# Redesigning a minibinder for a SnoaL-like domain-containing protein

Our target was a SnoaL-like domain-containing protein: MAAEGVPAAREALLRRMYEVFSTDERDTFVPHCLAPDVDWPNVLDGVRLHGREAVRAYWARQFAAGHPLVRLEALRPDDGDAVVATVRLGMRDAEDDHWAGTVEHVYRFGGDGLVTRMDVRAAASDA

We began with this minibinder: MSERERRQRRFSLLFNANLRFFEEGPEGMSFEEFLALGPKTFSVDGETITLSAENFSPLDRMLLAMMSI

Predicted starting complex, target first:
Amino acid sequence: MAAEGVPAAREALLRRMYEVFSTDERDTFVPHCLAPDVDWPNVLDGVRLHGREAVRAYWARQFAAGHPLVRLEALRPDDGDAVVATVRLGMRDAEDDHWAGTVEHVYRFGGDGLVTRMDVRAAASDA
Amino acid sequence: MSERERRQRRFSLLFNANLRFFEEGPEGMSFEEFLALGPKTFSVDGETITLSAENFSPLDRMLLAMMSI
């Protein structure tokens, strides 16, 4: 219902991943969401990351720099059996939470139901 | 404009400029390296921002490092 056309297992996995991202449970959830050979974007350095440990280290660097926030706003299916998450990004400082922009995260899955690739793209302007 | 609103607007512009560079720029070059080549102008939702090594602050770098998931 909340994600029309998205398989329930994929919806549950992605909702949980975004739910735990800014919490102490993030690293524990990695083997439950990311394939061992996951291909993930490092948008800051302009490269692709390969494998769970590279992604975990990338996230650790982000949390060492501050407190990133992420909010899942919608899921929808896309071409090639992908799932697109509309996601709002922000940061927390000592005073408040600051929400900045919306992007799309495009997820592809392997046969075991784990994420094999993510791509970031600009959110569709007002659809 | 409050300091909080100014910071949020700058964060949004920086985020979108970096994402556009990621999508359209040379592979394997960081956004900071790209700015070191000379000033770059980005247009985001009818606003423009010109970024350069001279105006890309430590705060800007920290905000971009917190881009996301």

Every structure and binding outcome here was computed, not measured.

## Candidate 1: Met67→Leu

Met67, in the binder's third helix, only grazed target Val43. With leucine there, predicted binding was maintained, and the start remained our working design. Leucine brushed target Val43 and Leu89, apparently trading one marginal hydrophobic contact for another.

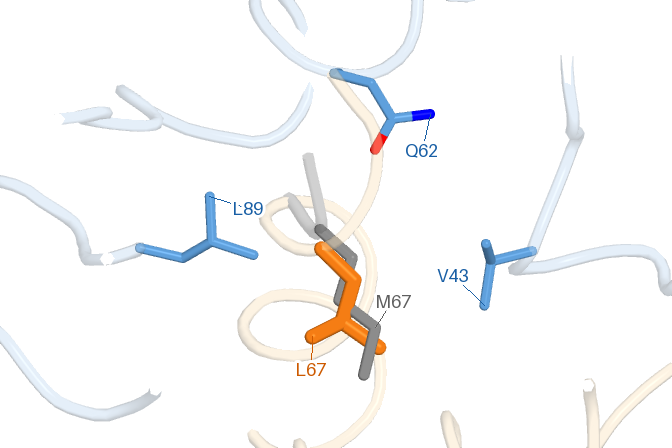
Met67→Leu near target Val43 and Leu89, with the old side chain gray, the new one orange and target residues blue. Here and below, any dashes link polar atoms that lie close in one sampled model; the text counts only contacts that most of the models share.

## Candidate 2: Gln8→Met/Leu63→Met

Binder Gln8, in the first helix, skimmed target Trp99 and Ala100, while binder Leu63 lay against target Met91. The computed consequence was little difference, so we kept neither change. Met8 reached target His98, and Met63 preserved leucine's contact, as a similarly sized nonpolar residue might.

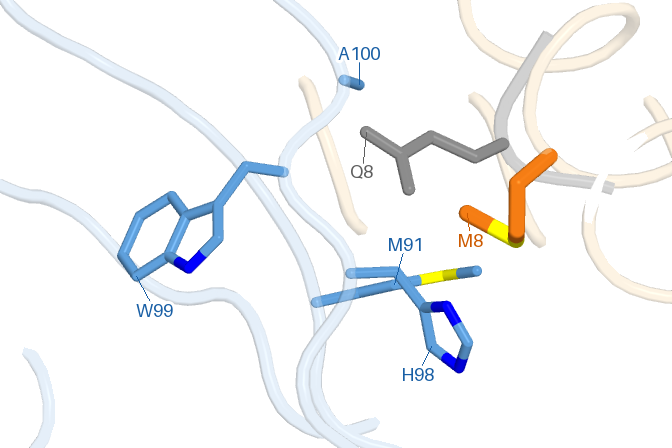
Gln8→Met near target His98, Trp99 and Ala100.

## Candidate 3: Gln8→Tyr/Leu19→Asp

The lightly engaged Gln8 changed again, alongside binder Leu19, which rested on target Val120 and Ala122. This binder was predicted to attach less firmly and was dropped. No reliable pose emerged, but placing a charge against nonpolar side chains was plausibly costly.

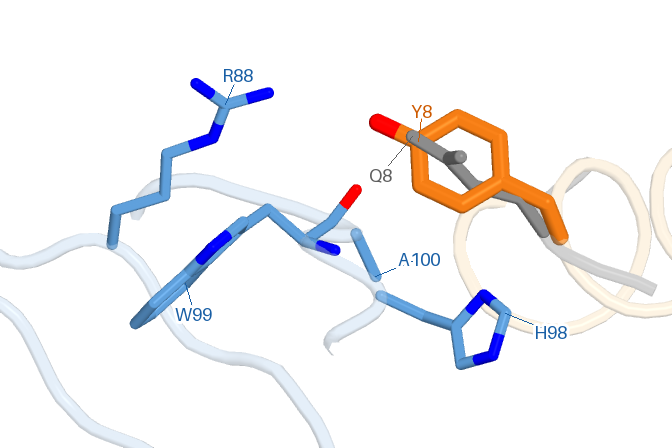
Gln8→Tyr, laid onto the earlier design's pose, near target His98, Trp99 and Ala100.

## Candidate 4: Phe22→Leu/Met67→Leu

Binder Phe22, in the first helix, covered target Pro41, Val43 and Gly46; binder Met67 hardly made contact. The result was modelled as about as tight as the working design, which stayed. Leu22 retained only target Val43, while Leu67 met target Leu89, perhaps offsetting the lost ring.

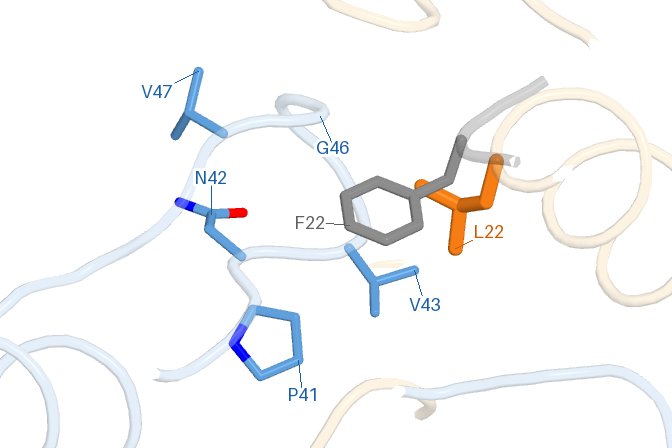
Phe22→Leu near target Pro41, Val43 and Gly46.

## Candidate 5: Met29→Arg/Ser68→Asp

Binder loop residue Met29 brushed target Asp45 and Gly46, and Ser68, ending the third helix, brushed target Gln62 and His105. The pair produced weaker predicted binding and was discarded. Without a dependable pose, we could not explain the loss or blame either new charge.

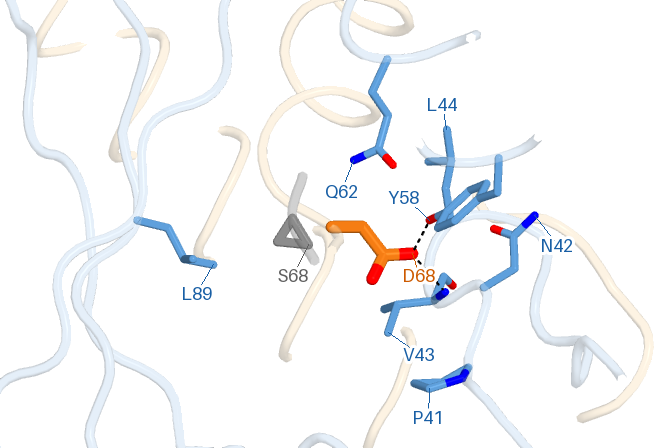
Ser68→Asp near target Pro41, Val43 and Gln62.

## Candidate 6: Gly25→Lys

Gly25, in the loop after the binder's first helix, had no lasting target contact. With lysine there, predicted binding was enhanced, and this became the working design.

Lysine found no steady partner either, but the pose shifted. Binder Arg4 and Arg7 reached target Asp96, the latter through a salt bridge, while binder Phe15 left target Val103. Replacing a flexible glycine may have acted indirectly, by reshaping the loop.

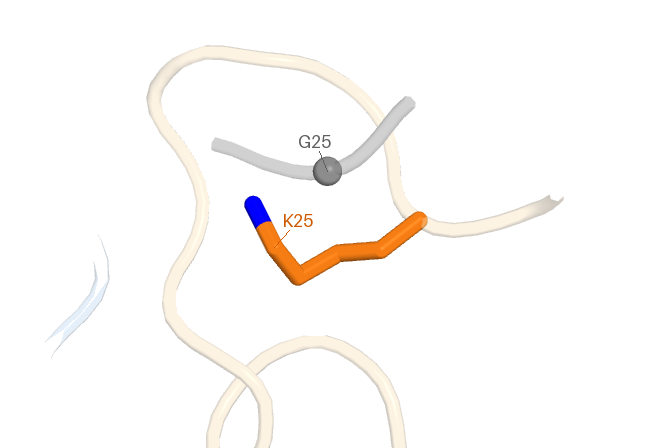
Gly25→Lys, with no target residue close enough to draw.

## Candidate 7: Phe21→Ala/Leu64→Ala

Binder Phe21 had no steady target partner, and Leu64, in the third helix, now merely grazed target Val43. The computed consequence was a large gain, and we carried both changes forward.

Ala21 still made no stable contact, but Ala64 settled against target Leu44. That leucine also gained a contact with binder Phe56 and a backbone hydrogen bond with binder Phe31. Less bulk probably allowed a closer fit, though we could not credit either alanine alone.

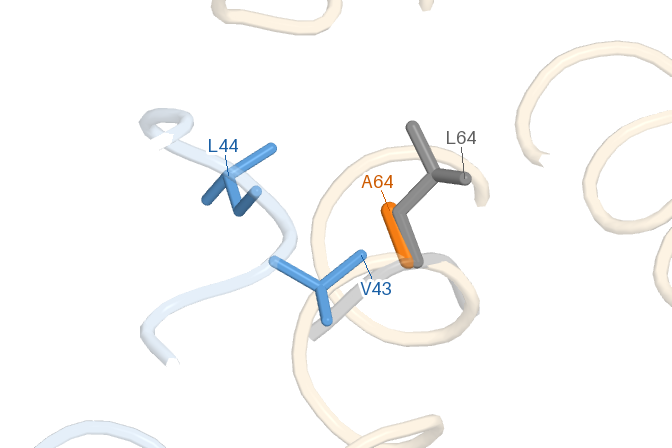
Leu64→Ala near target Val43 and Leu44.

## Candidate 8: Asn16→Leu/Ser68→Arg

Binder Asn16 skimmed target Gly101, while binder Ser68 now hydrogen-bonded with target Trp40 and Pro41. Carrying both changes, the binder was predicted to attach far less firmly, and we dropped it. The pose was uncertain; arginine may have been too large for serine's niche.

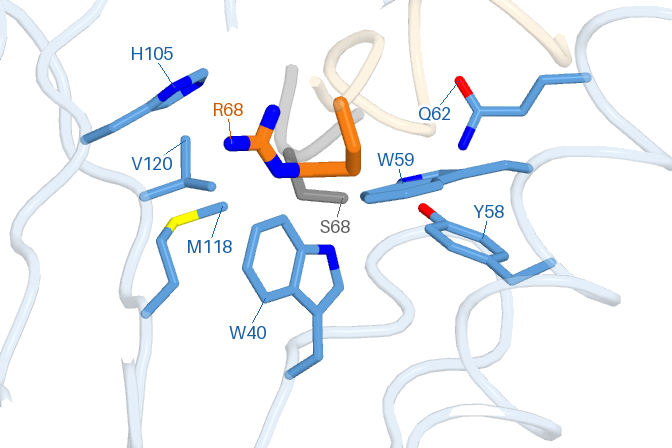
Ser68→Arg near target Trp40, Tyr58 and His105.

## Candidate 9: Phe15→Tyr

Phe15, in the binder's first helix, lay across target Leu89, Ala100 and Gly101. Tyrosine gave a looser predicted binder and was not kept. It preserved those contacts and hydrogen-bonded to the backbone of target Thr102, but binder Ser68 lost its bond to target Trp40. Accommodating the hydroxyl perhaps cost more than the new bond returned.

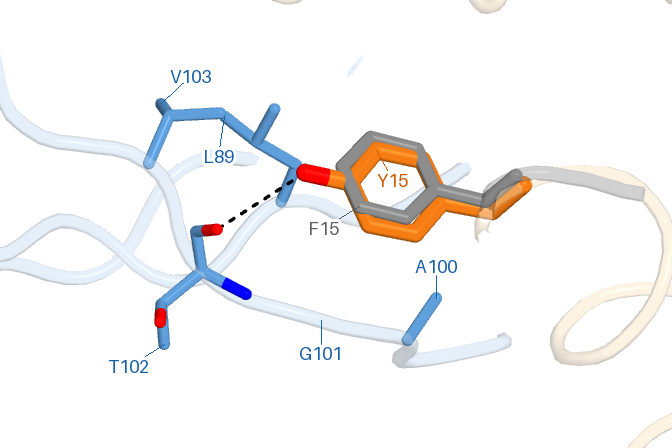
Phe15→Tyr near target Leu89, Ala100 and Thr102.

## Candidate 10: Phe15→Ile/Phe31→Trp

The same Phe15 changed alongside Phe31, which held the binder's second helix against target Val43 and Leu44. This produced far weaker predicted binding, and we kept neither. Ile15 retained only target Ala100, while Trp31 hydrogen-bonded to the target backbone but lost phenylalanine's packing. Reduced hydrophobic coverage was the likely cause.

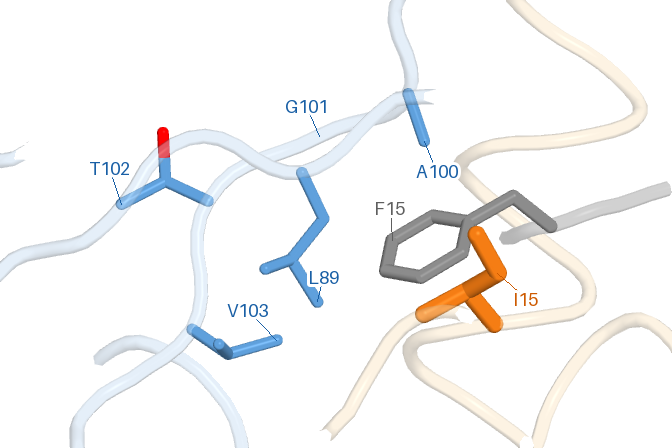
Phe15→Ile near target Leu89, Ala100 and Gly101.

## Candidate 11: Phe11→Tyr/Phe15→Tyr

Binder Phe11, one turn from Phe15, covered target Gly90, Met91 and His98 through Ala100. With both tyrosines, predicted binding was roughly maintained, and the working design stood. Tyr11 hydrogen-bonded to target Asp93, and Tyr15 again to target Thr102. Since Tyr15 alone had fared worse, Tyr11 seemingly compensated.

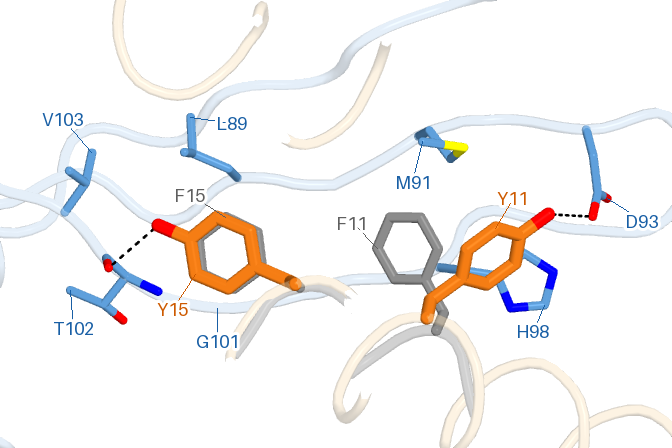
Phe11→Tyr/Phe15→Tyr near target Asp93, His98 and Thr102.

## Candidate 12: Arg4→His/Phe11→Met

Binder Arg4 formed a salt bridge with target Asp96, and binder Phe11 covered the patch around target Met91. The result was a tighter predicted binder, our new working design.

His4 touched target Asp96 and His98, and Met11 retained target Met91, His98 and Ala100. Binder Arg7 gained a salt bridge to target Asp93, while binder Leu63 and Met66 closed on target Met91. Flexible methionine may have let both helices settle, although neither change was tested alone.

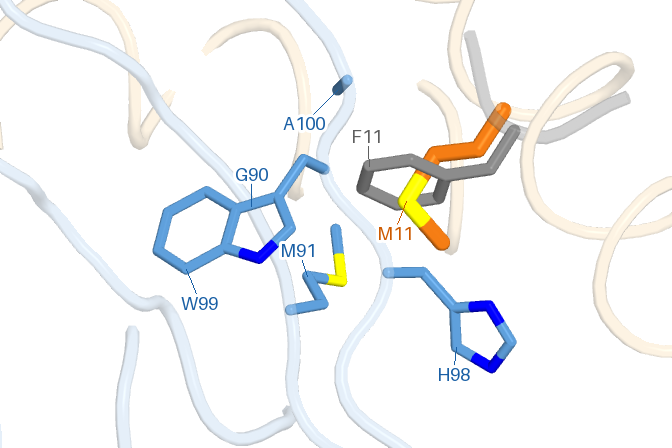
Phe11→Met near target Met91, His98 and Ala100.

## Candidate 13: Glu23→Lys/Phe31→Tyr

Binder Glu23 rested on target Ala122, and binder Phe31 on target Val43 and Leu44. The computed consequence was a loss, so we moved on. Lys23 added a hydrogen bond to target Asp126's backbone, and Tyr31 preserved phenylalanine's contacts. However, binder Gln8 lost its hold on target Trp99, which may have outweighed the addition.

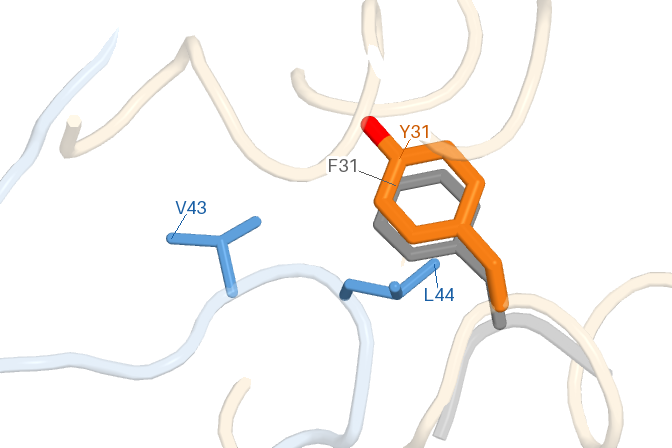
Phe31→Tyr near target Val43 and Leu44.

## Candidate 14: Met11→Ser/Ala65→Ile

Binder Met11 touched target Met91, His98 and Ala100; Ala65, in the third helix, sat against target Leu44 and Gln62. This binder was expected to attach less firmly and was set aside. Ser11 hydrogen-bonded to target His98 but no longer reached target Met91, while Ile65 added packing against target Tyr58. Either lost coverage or added bulk could have been responsible.

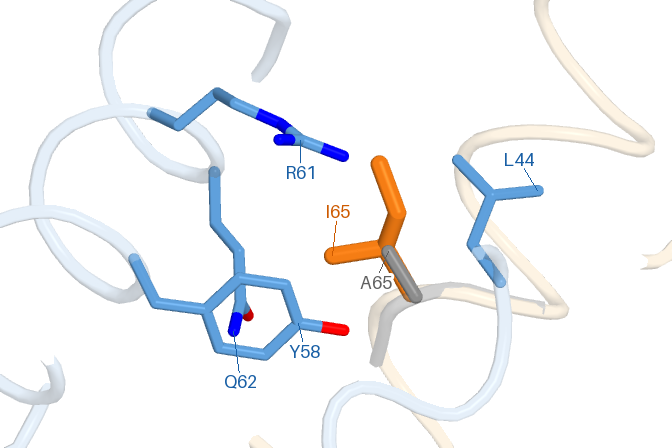
Ala65→Ile near target Leu44, Tyr58 and Gln62.

## Candidate 15: Met29→Asn

Binder Met29 still only skirted target Asp45 and Gly46. Asparagine left predicted binding essentially unaltered, so methionine stayed. The new contacts were equally faint, suggesting that this side chain contributed little.

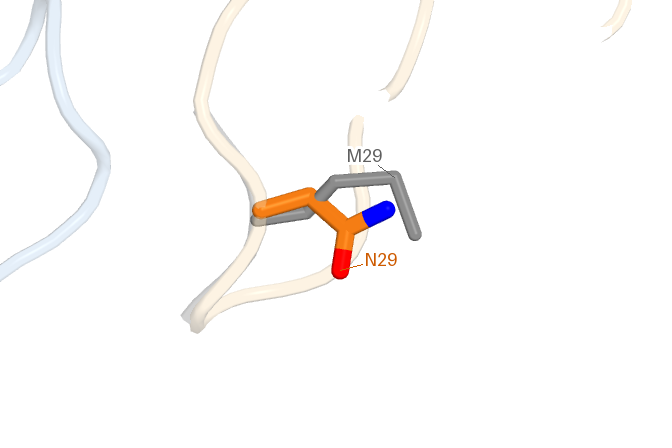
Met29→Asn, with no target residue near enough to show.

## Candidate 16: Met29→His

We returned to that same peripheral methionine. With histidine in place, modelled binding was maintained, as was the working design. The ring also just brushed target Asp45 and Gly46, consistent with a position tolerant of these polar replacements.

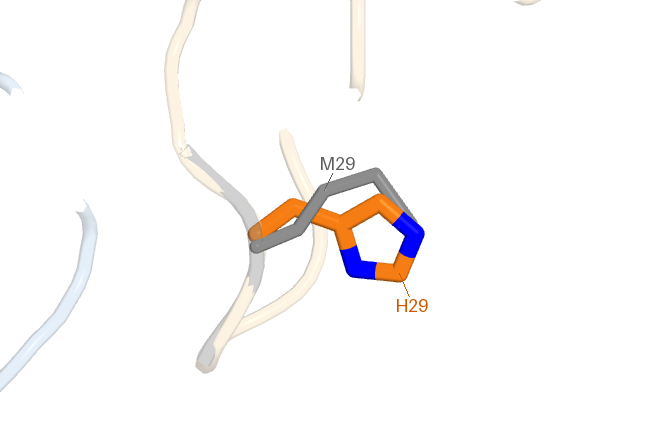
Met29→His, with no target residue within drawing range.

## Candidate 17: Ser68→Met

Binder Ser68 hydrogen-bonded through its backbone to target Trp40, and through its hydroxyl to target Pro41's backbone. The predicted consequence was a loss, and serine stayed. Methionine reached target Asn42, Val43 and Tyr58 but gave up the hydroxyl's bond, while binder Met62, Ala64 and Met67 lost contacts. Its bulk probably nudged the third helix away.

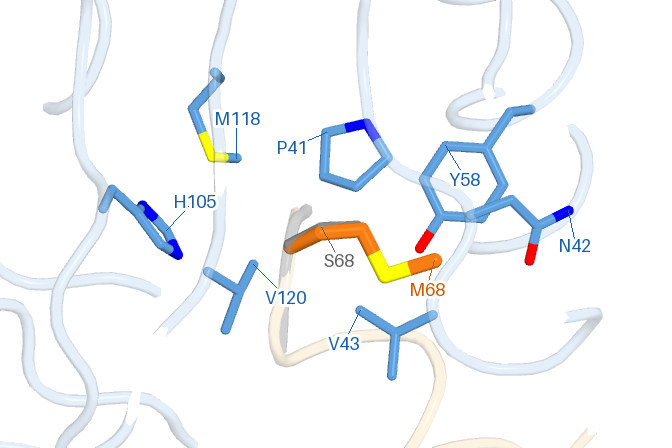
Ser68→Met near target Pro41, Val43 and Tyr58.

## Candidate 18: Ser12→Asp/Ile69→Pro

Binder Ser12 hydrogen-bonded to target Ala100's backbone, and the binder's terminal Ile69 nestled among target Tyr18, Phe21 and His105. The pair produced far weaker predicted binding and was discarded. Asp12 lost the bond, as expected of a carboxylate, which cannot donate one. Pro69 exchanged target Tyr18 for Val70, and the third helix lost several contacts. Either change could have dominated.

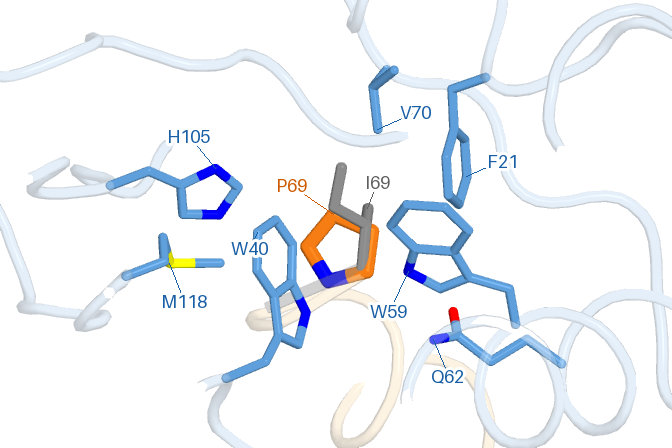
Ile69→Pro near target Phe21, Val70 and His105.

## What this target wants

The best design was candidate 12, predicted to bind far better than the start. It carried Arg4→His/Phe11→Met/Phe21→Ala/Gly25→Lys/Leu64→Ala.

Its sequence was: MSEHERRQRRMSLLFNANLRAFEEKPEGMSFEEFLALGPKTFSVDGETITLSAENFSPLDRMLAAMMSI

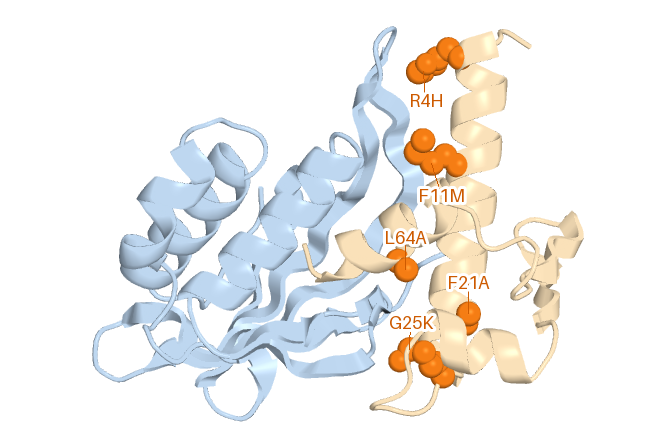
The final complex, with the target pale blue, the binder pale orange and side chains that differ from the start as orange spheres.

Along the binder's first helix, the predictions favored nonpolar coverage of the target's strands by Met11, Phe15 and Leu19, supported by hydrogen bonds from Gln8 and Ser12 and a salt bridge from Arg7. Around target Leu44, they favored binder Phe31 and small alanines at 64 and 65. At the binder's tail, they favored a compact, hydrogen-bonding Ser68 and a hydrophobic Ile69 among the target's aromatic rings. Away from the interface, they favored lysine over glycine at binder position 25.

Many of these preferences came from paired changes and so remained tentative. With that caution, the predictions argued against acidic residues at binder positions 12 and 19, bulk or charge at 68, and giving up hydrophobic packing for an extra hydrogen bond.